The starting design is a nanobody that rests its CDR loops on a largely hydrophobic, strand-rich face of an archaeal/bacterial-type peptidase C-terminal domain from Oscillatoria sp. FACHB-1407. Every structure and every change in binding described here is a computational prediction, not an observation.

Target: MTAEVKAQSSSEILLQETGVLETGDASLSSSGILYDEYTFEGSAGIPIRINWSSEEFPANLILLDSGYSILAIIAANGELIQEAGDSAIQNLETRPTATGASAGFSLSQPGMYRVIIAAPDAASDGQYSLSVVTETAP

Starting nanobody: QVQLQESGGGLVQPGGSLRLSCAASGDVLSILSMGWYRQSPGKQRELVATIFEQGGTNHVYSVKGRFTISRENAKNAWYLQMNSLKPEDTGVYYCHAIDWSFGESWGQGTQVTVSS

Folding the sequences together gives this model.
């Protein structure tokens, strides 16, 4: 019953970044794709929203667990490319925004999670923003 | 495009071991992630283990401590070492790759049967 007594929900910022994909700073894939990796601590059952955007390139998002198992891949236009089946994430929804995309979901397990912001091709670079927040449950 | 070919499946008794191999050809430098999936009779295909380009690995709970995914870069090959096999592990095992353009590739599958 302690959870009911503490049933005051609040939003919390788990990750807030303004980054740049550029040669020499960002990670570079074997095929020449620039990307950045971030981590956040997740809680089981707490709704999360990830927002990412760039006015300079279409930023793709990859969500992974601590062991680098891919949980979701979401394109810059909000298109869900892949979601792991019987996954560590539940109620995944995605949507486009003016210059990026947004994804909402809950995690099944607590722990460290990873977010990769990736360029869509080897010719793309630039500035982006990324946030991971908890959402108040209705 | 990446092409994948599995091998190493077969019939084994409970408690035994098998090593599955996945040979990759084509644009192998574009691979972001490799995985092994399995499909048991009457069930949907499910993830077993993954390995990320930079070497990070993960295994689902039901196989943790028994199965190990690994890779051999010199041969463009990935492996699933399966130990302490149980009848529940019976199924068709598929090698799967995702490239950095998010294209997916699947092998044809290899049968693993764990039976007395």
């Amino acid at each position: 019953m302690t959870a009911e007594v503490k049933a005051q929900s609040s939003s919390e910022i788990l990750l807030q970044e303004t980054g740049v994909l550029e040669t020499g700073d960002a990670s570079l894939s074997s095929s020449g794709i620039l990307y950045d990796e971030y981590t956040f601590e997740g809680s089981a059952g707490i709704p999360i929203r990830i927002n990412w955007s760039s006015e300079e390139f279409p930023a793709n998002l990859i969500l992974l667990d601590s062991g680098y198992s891919i949980l979701a891949i979401i394109a810059a236009n909000g298109e869900l490319i892949q979601e792991a089946g019987d996954s560590a994430i539940q109620n995944l929804e995605t949507r486009p925004t003016a210059t990026g995309a947004s994804a909402g979901f809950s995690l099944s397990q607590p722990g460290m999670y990873r977010v990769i912001i990736a360029a869509p091709d080897a010719a793309s670079d630039g500035q982006y923003s990324l946030s991971v927040v908890t959402e108040t449950a209705p | 495009q990446v092409q994948l070919q599995e091998s190493g499946g077969g019939l084994v008794q409970p408690g035994g071991s098998l090593r599955l191999s996945c040979a990759a050809s084509g644009d192998v430098l574009s691979i972001l992630s490799m995985g092994w999936y399995r499909q048991s009779p009457g069930k949907q295909r499910e993830l077993v283990a993954t390995i990320f380009e930079q070497g990070g690995t993960n295994h689902v709970y039901s196989v943790k401590g028994r199965f190990t995914i690994s890779r051999e870069n010199a041969k463009n090959a990935w492996y699933l070492q399966m130990n302490s096999l149980k009848p529940e592990d019976t199924g068709v095992y598929y090698c799967h790759a995702i490239d950095w353009s998010f294209g997916e590739s699947w092998g044809q599958g290899t049968q693993v049967t764990v039976s007395s």

Numbering runs sequentially along each chain. In CDR1, Leu32 lies against target Ile62. In CDR2, Phe52 covers target Leu64, Tyr68 and Ile116, Glu53 and Gln54 hydrogen-bond to target Ser30 and Tyr35 respectively, and Asn58 meets target Gly67 and Ser69. CDR3 sets Trp100 on target Ser29, Ile33 and Tyr35, and Phe102 on target Asn60, Ile62, Ile73 and Ile81. This design is the first baseline, and all changes are made in the nanobody.

Ser33→Asn, in CDR1, ranks far higher. Serine only grazes target Ile70, while asparagine packs against it and hydrogen-bonds to target Gln82. The nanobody's Tyr37 also bonds to that glutamine, and its Asn58 to target Asp86. The longer side chain probably fills space that serine leaves open. This variant becomes the baseline.

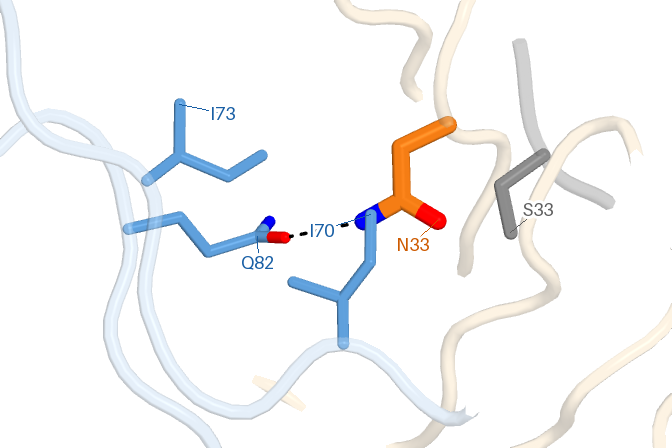
Ser33→Asn beside target Ile70, Ile73 and Gln82, with the old side chain gray, the new one orange and target residues blue. Here and below, any dashes link polar atoms that lie close in one sampled model; only those that persist from model to model count as bonds in the text.

Together, Ser30→Arg, Leu32→Ile, Asn58→Val and Trp100→Phe rank far lower. The variant has no reliable pose, so its contacts cannot explain the drop. In the baseline, Leu32 and Trp100 both cover target Ile62 and Asn58 bonds to target Asp86, so several supports are altered at once.

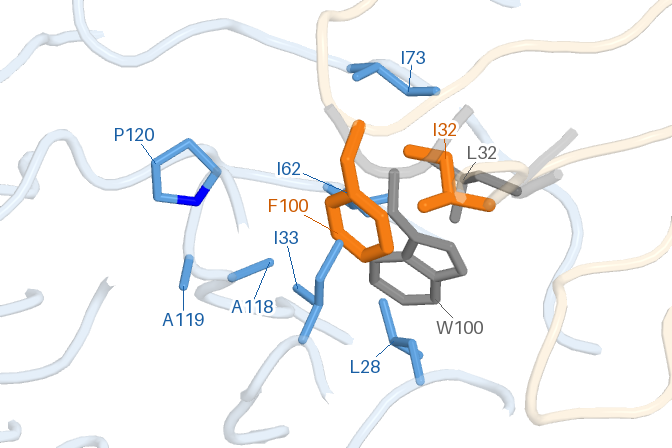
Trp100→Phe and Leu32→Ile near target Ile33, Ile62, Ile73 and Ala118.

With Gly56→Glu in CDR2, the design ranks lower. Glycine skims the target's Gly67–Ser69 loop. Glutamate packs on target Tyr68, but the pose shifts and the nanobody's Asn33 and Tyr37 lose their bonds to target Gln82. A side chain here may be hard to fit without moving the whole binder.

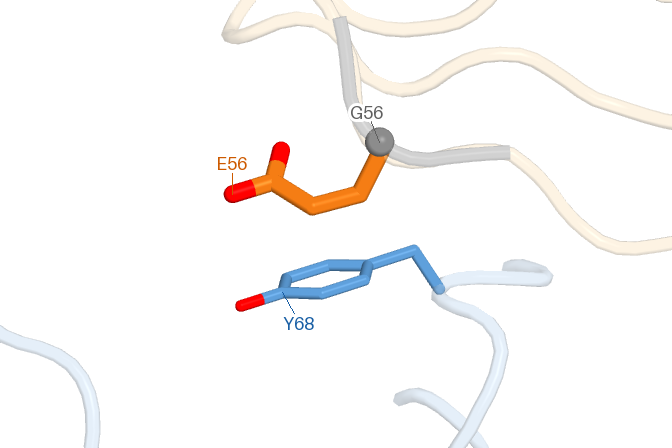
Gly56→Glu at target Tyr68, with the old binder overlaid on the new pose.

The pair Ser30→Asp and Gln54→Lys ranks higher. In CDR1, aspartate turns a faint contact with target Ser31 into packing and a hydrogen bond, as suits a carboxylate facing a hydroxyl-rich loop. Lys54 lies on target Tyr68 much as glutamine does. The new bond is a plausible cause, though neither change is tested alone. Both enter the baseline.

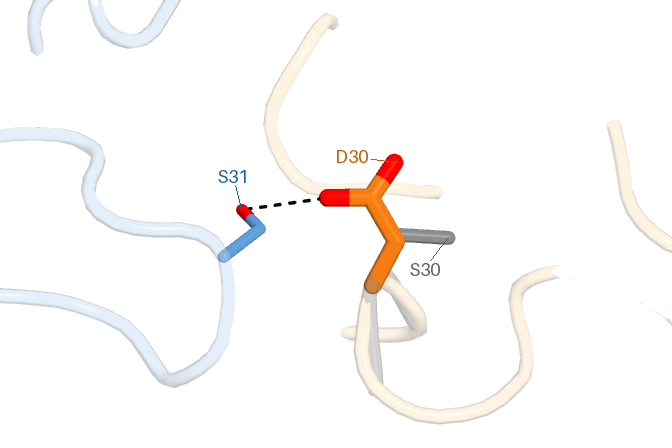
Ser30→Asp next to target Ser31.

Phe52→Leu with Lys54→Phe ranks far lower. Leucine keeps phenylalanine's contacts with target Leu64, Tyr68 and Ile70, and Phe54 extends from target Tyr68 to Tyr35 and Ile116. Elsewhere, however, the nanobody's Trp100 and Phe102 leave target Ile62, and Asn58 loses its bond to target Asp86. The extra CDR2 packing may come at the expense of CDR3's fit.

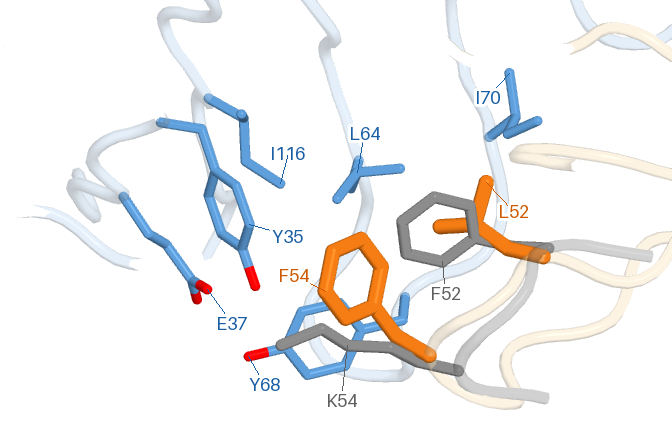
Phe52→Leu and Lys54→Phe among target Tyr35, Leu64, Tyr68, Ile70 and Ile116.

A variant carrying Val28→Asp, Asn33→Leu, Asp99→Thr and Glu104→Arg ranks higher. Leu33 gives up the hydrogen bond to target Gln82 but packs on that residue and on target Ile70, suggesting that filling this space matters more than polarity. In CDR3, Arg104 bonds to the backbone of target Ile81, where glutamate only packs. Asp28 brushes target Ser31, and position 99 has no lasting contact either way. The nanobody's Asp30 also gains bonds to target Ser30. Credit cannot be divided, and all four changes join the baseline.

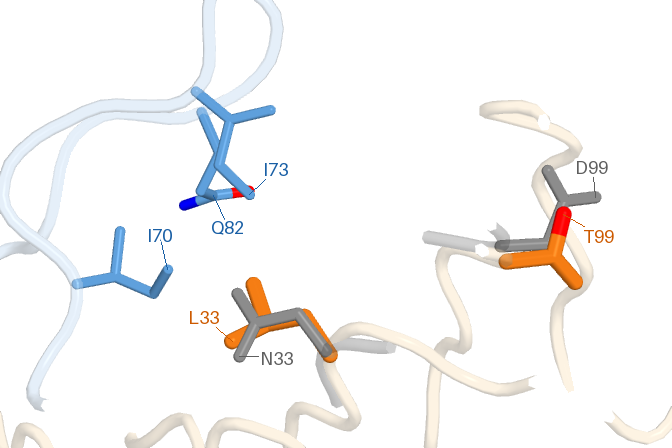
Asn33→Leu and Asp99→Thr, shown with target Ile70, Ile73 and Gln82.

Combining Phe52→Tyr, Gly56→His, His59→Asn and Phe102→Ile ranks the design far lower. Tyr52 loses target Ile62 and Ile70, and the smaller Ile102 loses target Ile73 and Ala75. His56 meets target Tyr68, while Asn59 drops a faint contact with target Asp86. The nanobody's Thr57 and Asn58 lose their bonds to the target backbone. A new salt bridge from Arg104 to target Glu79 apparently cannot offset all this.

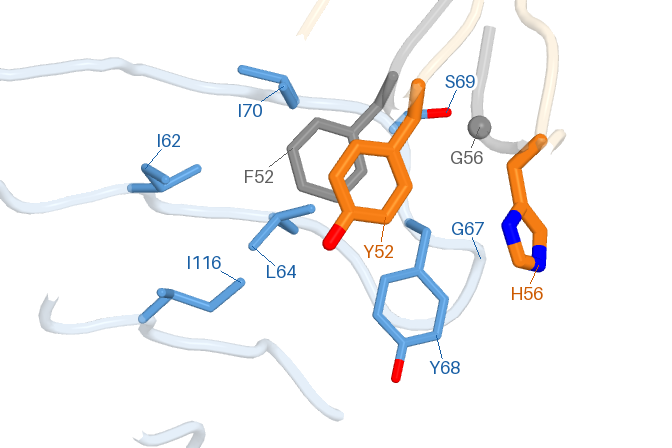
Phe52→Tyr and Gly56→His near target Ile62, Leu64 and the Gly67–Ile70 loop.

Asn58→Phe plus Ser101→Gly ranks lower. Asparagine's hydrogen bond to the backbone of target Ile70 gives way to a ring lying on target Gly85 and Asp86, and the nanobody's Phe52 loses target Ile62. Position 101 stays in light contact with target Ile33 and Pro120. The lost bond is a likely cost, though glycine could also loosen CDR3.

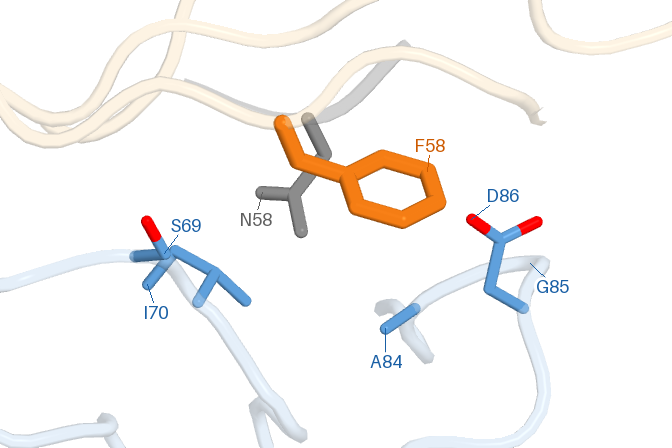
Asn58→Phe among target Ser69, Ile70, Gly85 and Asp86.

The design ranks far lower with Phe52→Lys, Gly56→Asp, Asn58→Asp and Ile98→Thr. It adopts a different pose, in which Lys52 forms a salt bridge with target Glu37 but sits near the like-charged target Arg114. Neither aspartate holds a contact, and position 98 moves from target Ile81 and Gln82 to Tyr68. Charge seems a poor substitute for a ring on this hydrophobic patch.

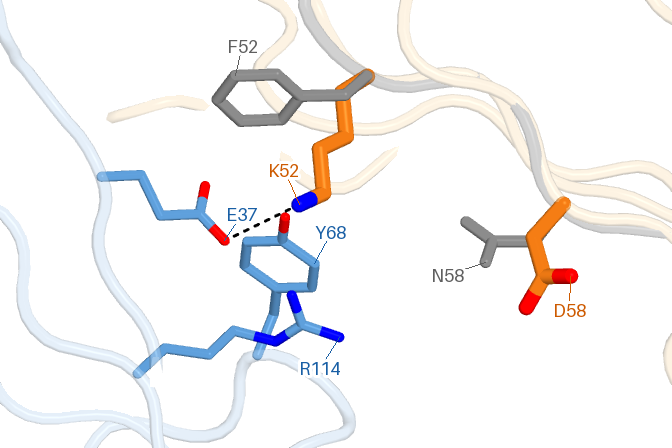
Phe52→Lys and Asn58→Asp with target Glu37, Tyr68 and Arg114, the old binder overlaid on the new pose.

Leu29→Asn and Gly56→Arg together rank far lower. Asn29 loses leucine's slight touch on target Ser30. Arg56 makes a salt bridge to target Glu37 and both bonds to and packs on target Tyr68. Yet the pose shifts, taking the nanobody's Leu33 off target Gln82 and Phe52 off target Ile62. Good local contacts may again be displacing better ones.

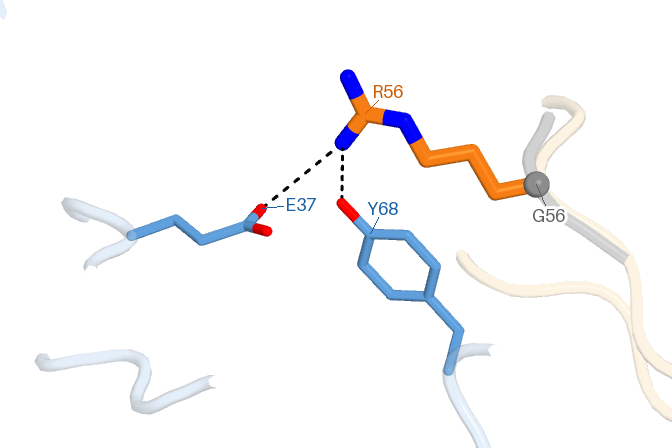
Gly56→Arg with target Glu37 and Tyr68, the old binder overlaid on the new pose.

Introducing Asp30→Asn and Lys54→Gly gives a variant that ranks far lower. Aspartate bonds along target Ser29, Ser30 and Ser31, whereas asparagine holds only Ser31, perhaps because a neutral amide accepts hydrogen bonds less well. Glycine removes lysine's bond to target Tyr35 and its packing on target Tyr35 and Tyr68. Either loss could matter.

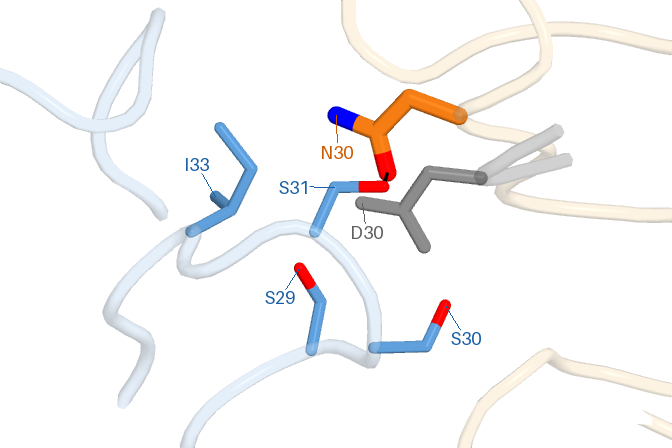
Asp30→Asn beside target Ser29, Ser30, Ser31 and Ile33.

The set Gly56→Asp, His59→Tyr, Phe102→Leu and Arg104→Ile ranks far lower. Leu102 no longer reaches target Ile81, and Ile104 packs on that residue but cannot replace arginine's bond to its backbone. Asp56 settles on target Gly67 and Tyr68, while Tyr59, like histidine, only grazes target Asp86. The nanobody's Asn58 also loses its backbone partner, so both CDR2 and CDR3 may be less well anchored.

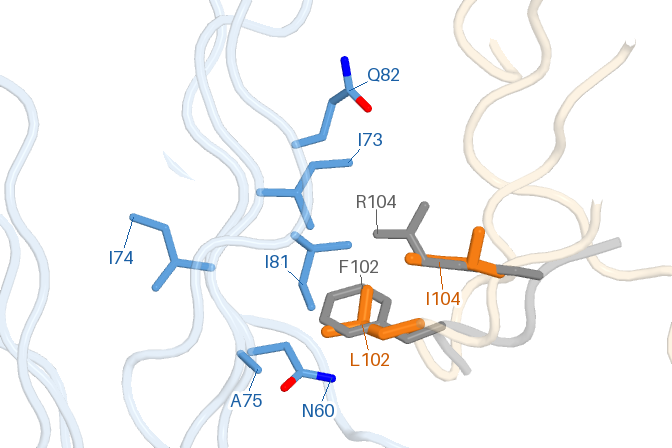
Phe102→Leu and Arg104→Ile near target Asn60, Ile73, Ala75 and Ile81.

With Leu33→Trp, Phe52→Trp, Ile98→Leu and Ser101→Asn, the design ranks far lower. Trp33 keeps target Ile70 but loses Gln82. Trp52 keeps target Tyr68 and gains Ile116, but leaves Ile62, Leu64 and Ile70. Leu98 comes away from target Ile81 and Gln82, and Asn101 makes no steady contact. The larger rings are probably too bulky to seat closely.

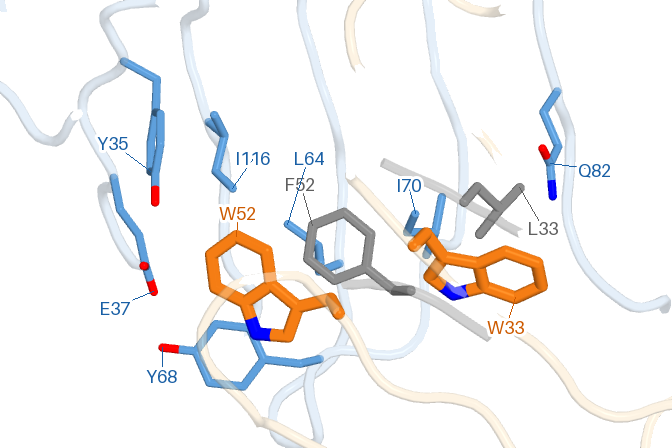
Phe52→Trp and Leu33→Trp with target Leu64, Tyr68, Ile70, Gln82 and Ile116.

Leu29→Tyr, Thr57→Gln, His59→Asn and Phe102→His rank far lower as a group. No dependable pose emerges, leaving the cause uncertain. In the baseline, Leu29 and His59 are peripheral, Thr57 makes a backbone bond to target Ser69, and Phe102 covers target Ile73, Ala75 and Ile81, a nonpolar surface that may suit histidine poorly.

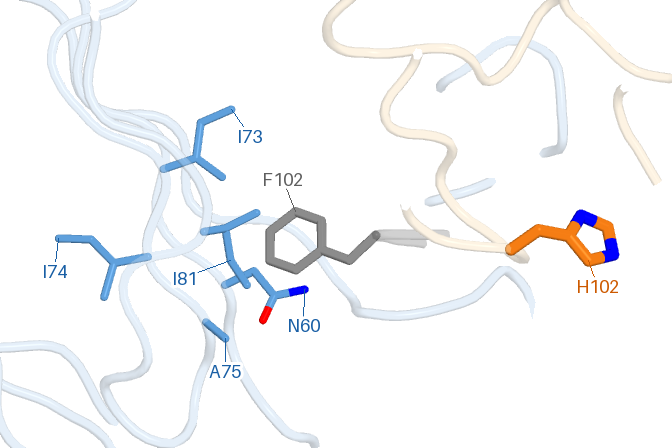
Phe102→His near target Asn60, Ile73, Ala75 and Ile81, with the variant overlaid on the baseline pose.

A variant with Asp30→Leu, Leu32→Ala, Thr57→Ile and Ser101→Met ranks far lower. Leu30 touches target Ser31 but cannot reproduce aspartate's hydrogen bonds, and Ala32 falls short of target Ile62 and Ile73. Position 57 loses its backbone bond to target Ser69, and Met101 merely brushes target Pro120. The pose shifts, plausibly because CDR1 loses both polar and hydrophobic support.

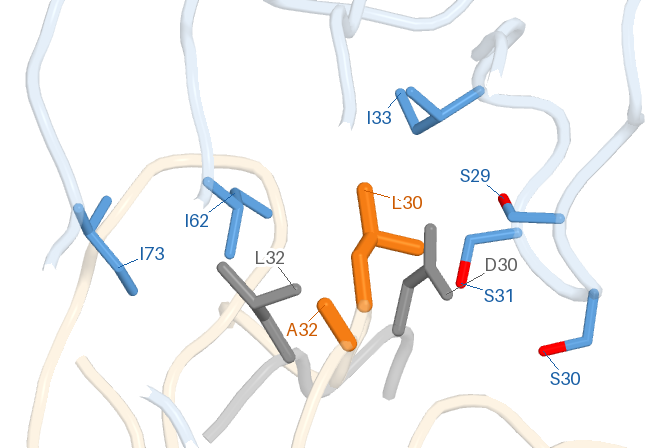
Asp30→Leu and Leu32→Ala with target Ser29, Ser30, Ser31, Ile62 and Ile73.

On its own, Trp100→Ile ranks far lower. Tryptophan spans target Ser29, Ile33, Tyr35, Ile62 and Ala118, while isoleucine reaches only target Leu28 and Ile33. The nanobody's Asp30 also loses bonds to the serine loop's backbone. Hydrophobicity alone appears insufficient here, and the broad indole probably helps hold neighboring contacts in place.

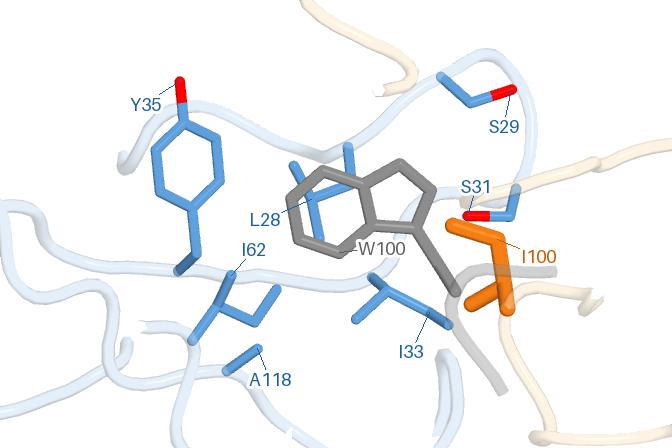
Trp100→Ile among target Leu28, Ser29, Ile33, Tyr35, Ile62 and Ala118.

The best design overall is the standing baseline, which differs from the start by Asp28, Asp30, Leu33, Lys54, Thr99 and Arg104. It ranks far higher than the start, and its predicted interface is confident.

Final nanobody: QVQLQESGGGLVQPGGSLRLSCAASGDDLDILLMGWYRQSPGKQRELVATIFEKGGTNHVYSVKGRFTISRENAKNAWYLQMNSLKPEDTGVYYCHAITWSFGRSWGQGTQVTVSS

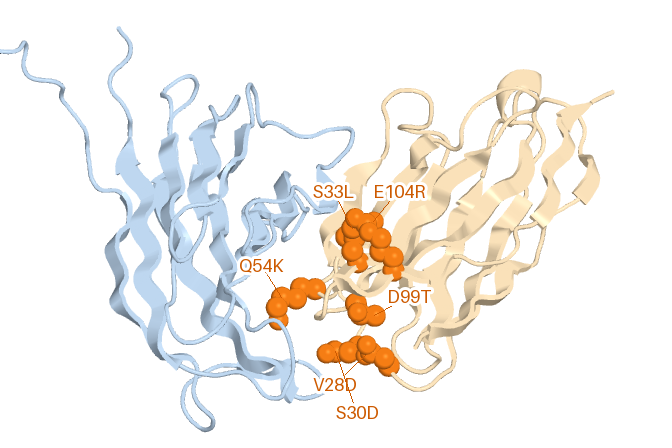
The whole final complex, target pale blue and binder pale orange, with side chains that differ from the start as orange spheres.

The predictions favor a close-fitting hydrophobic center. On the nanobody, that means Trp100 over target Ile33, Tyr35 and Ile62, Phe52 over target Leu64, Tyr68 and Ile70, and Phe102 over target Ile73, Ala75 and Ile81. Medium-sized aliphatic side chains at binder positions 32, 33 and 98 fill in around target Ile62, Ile70 and Gln82. At the rim, they favor Asp30 against the target's Ser29–Ser31 loop, Lys54 along target Tyr35 and Tyr68, and bonds to the target backbone from Thr57, Asn58 and Arg104.

They disfavor shrinking Trp100, replacing either phenylalanine, adding a side chain at Gly56, or trading the existing fit for a salt bridge to target Glu37. The evidence is most direct at binder positions 33, 56 and 100, each changed alone, while the other preferences are inferred from combined changes.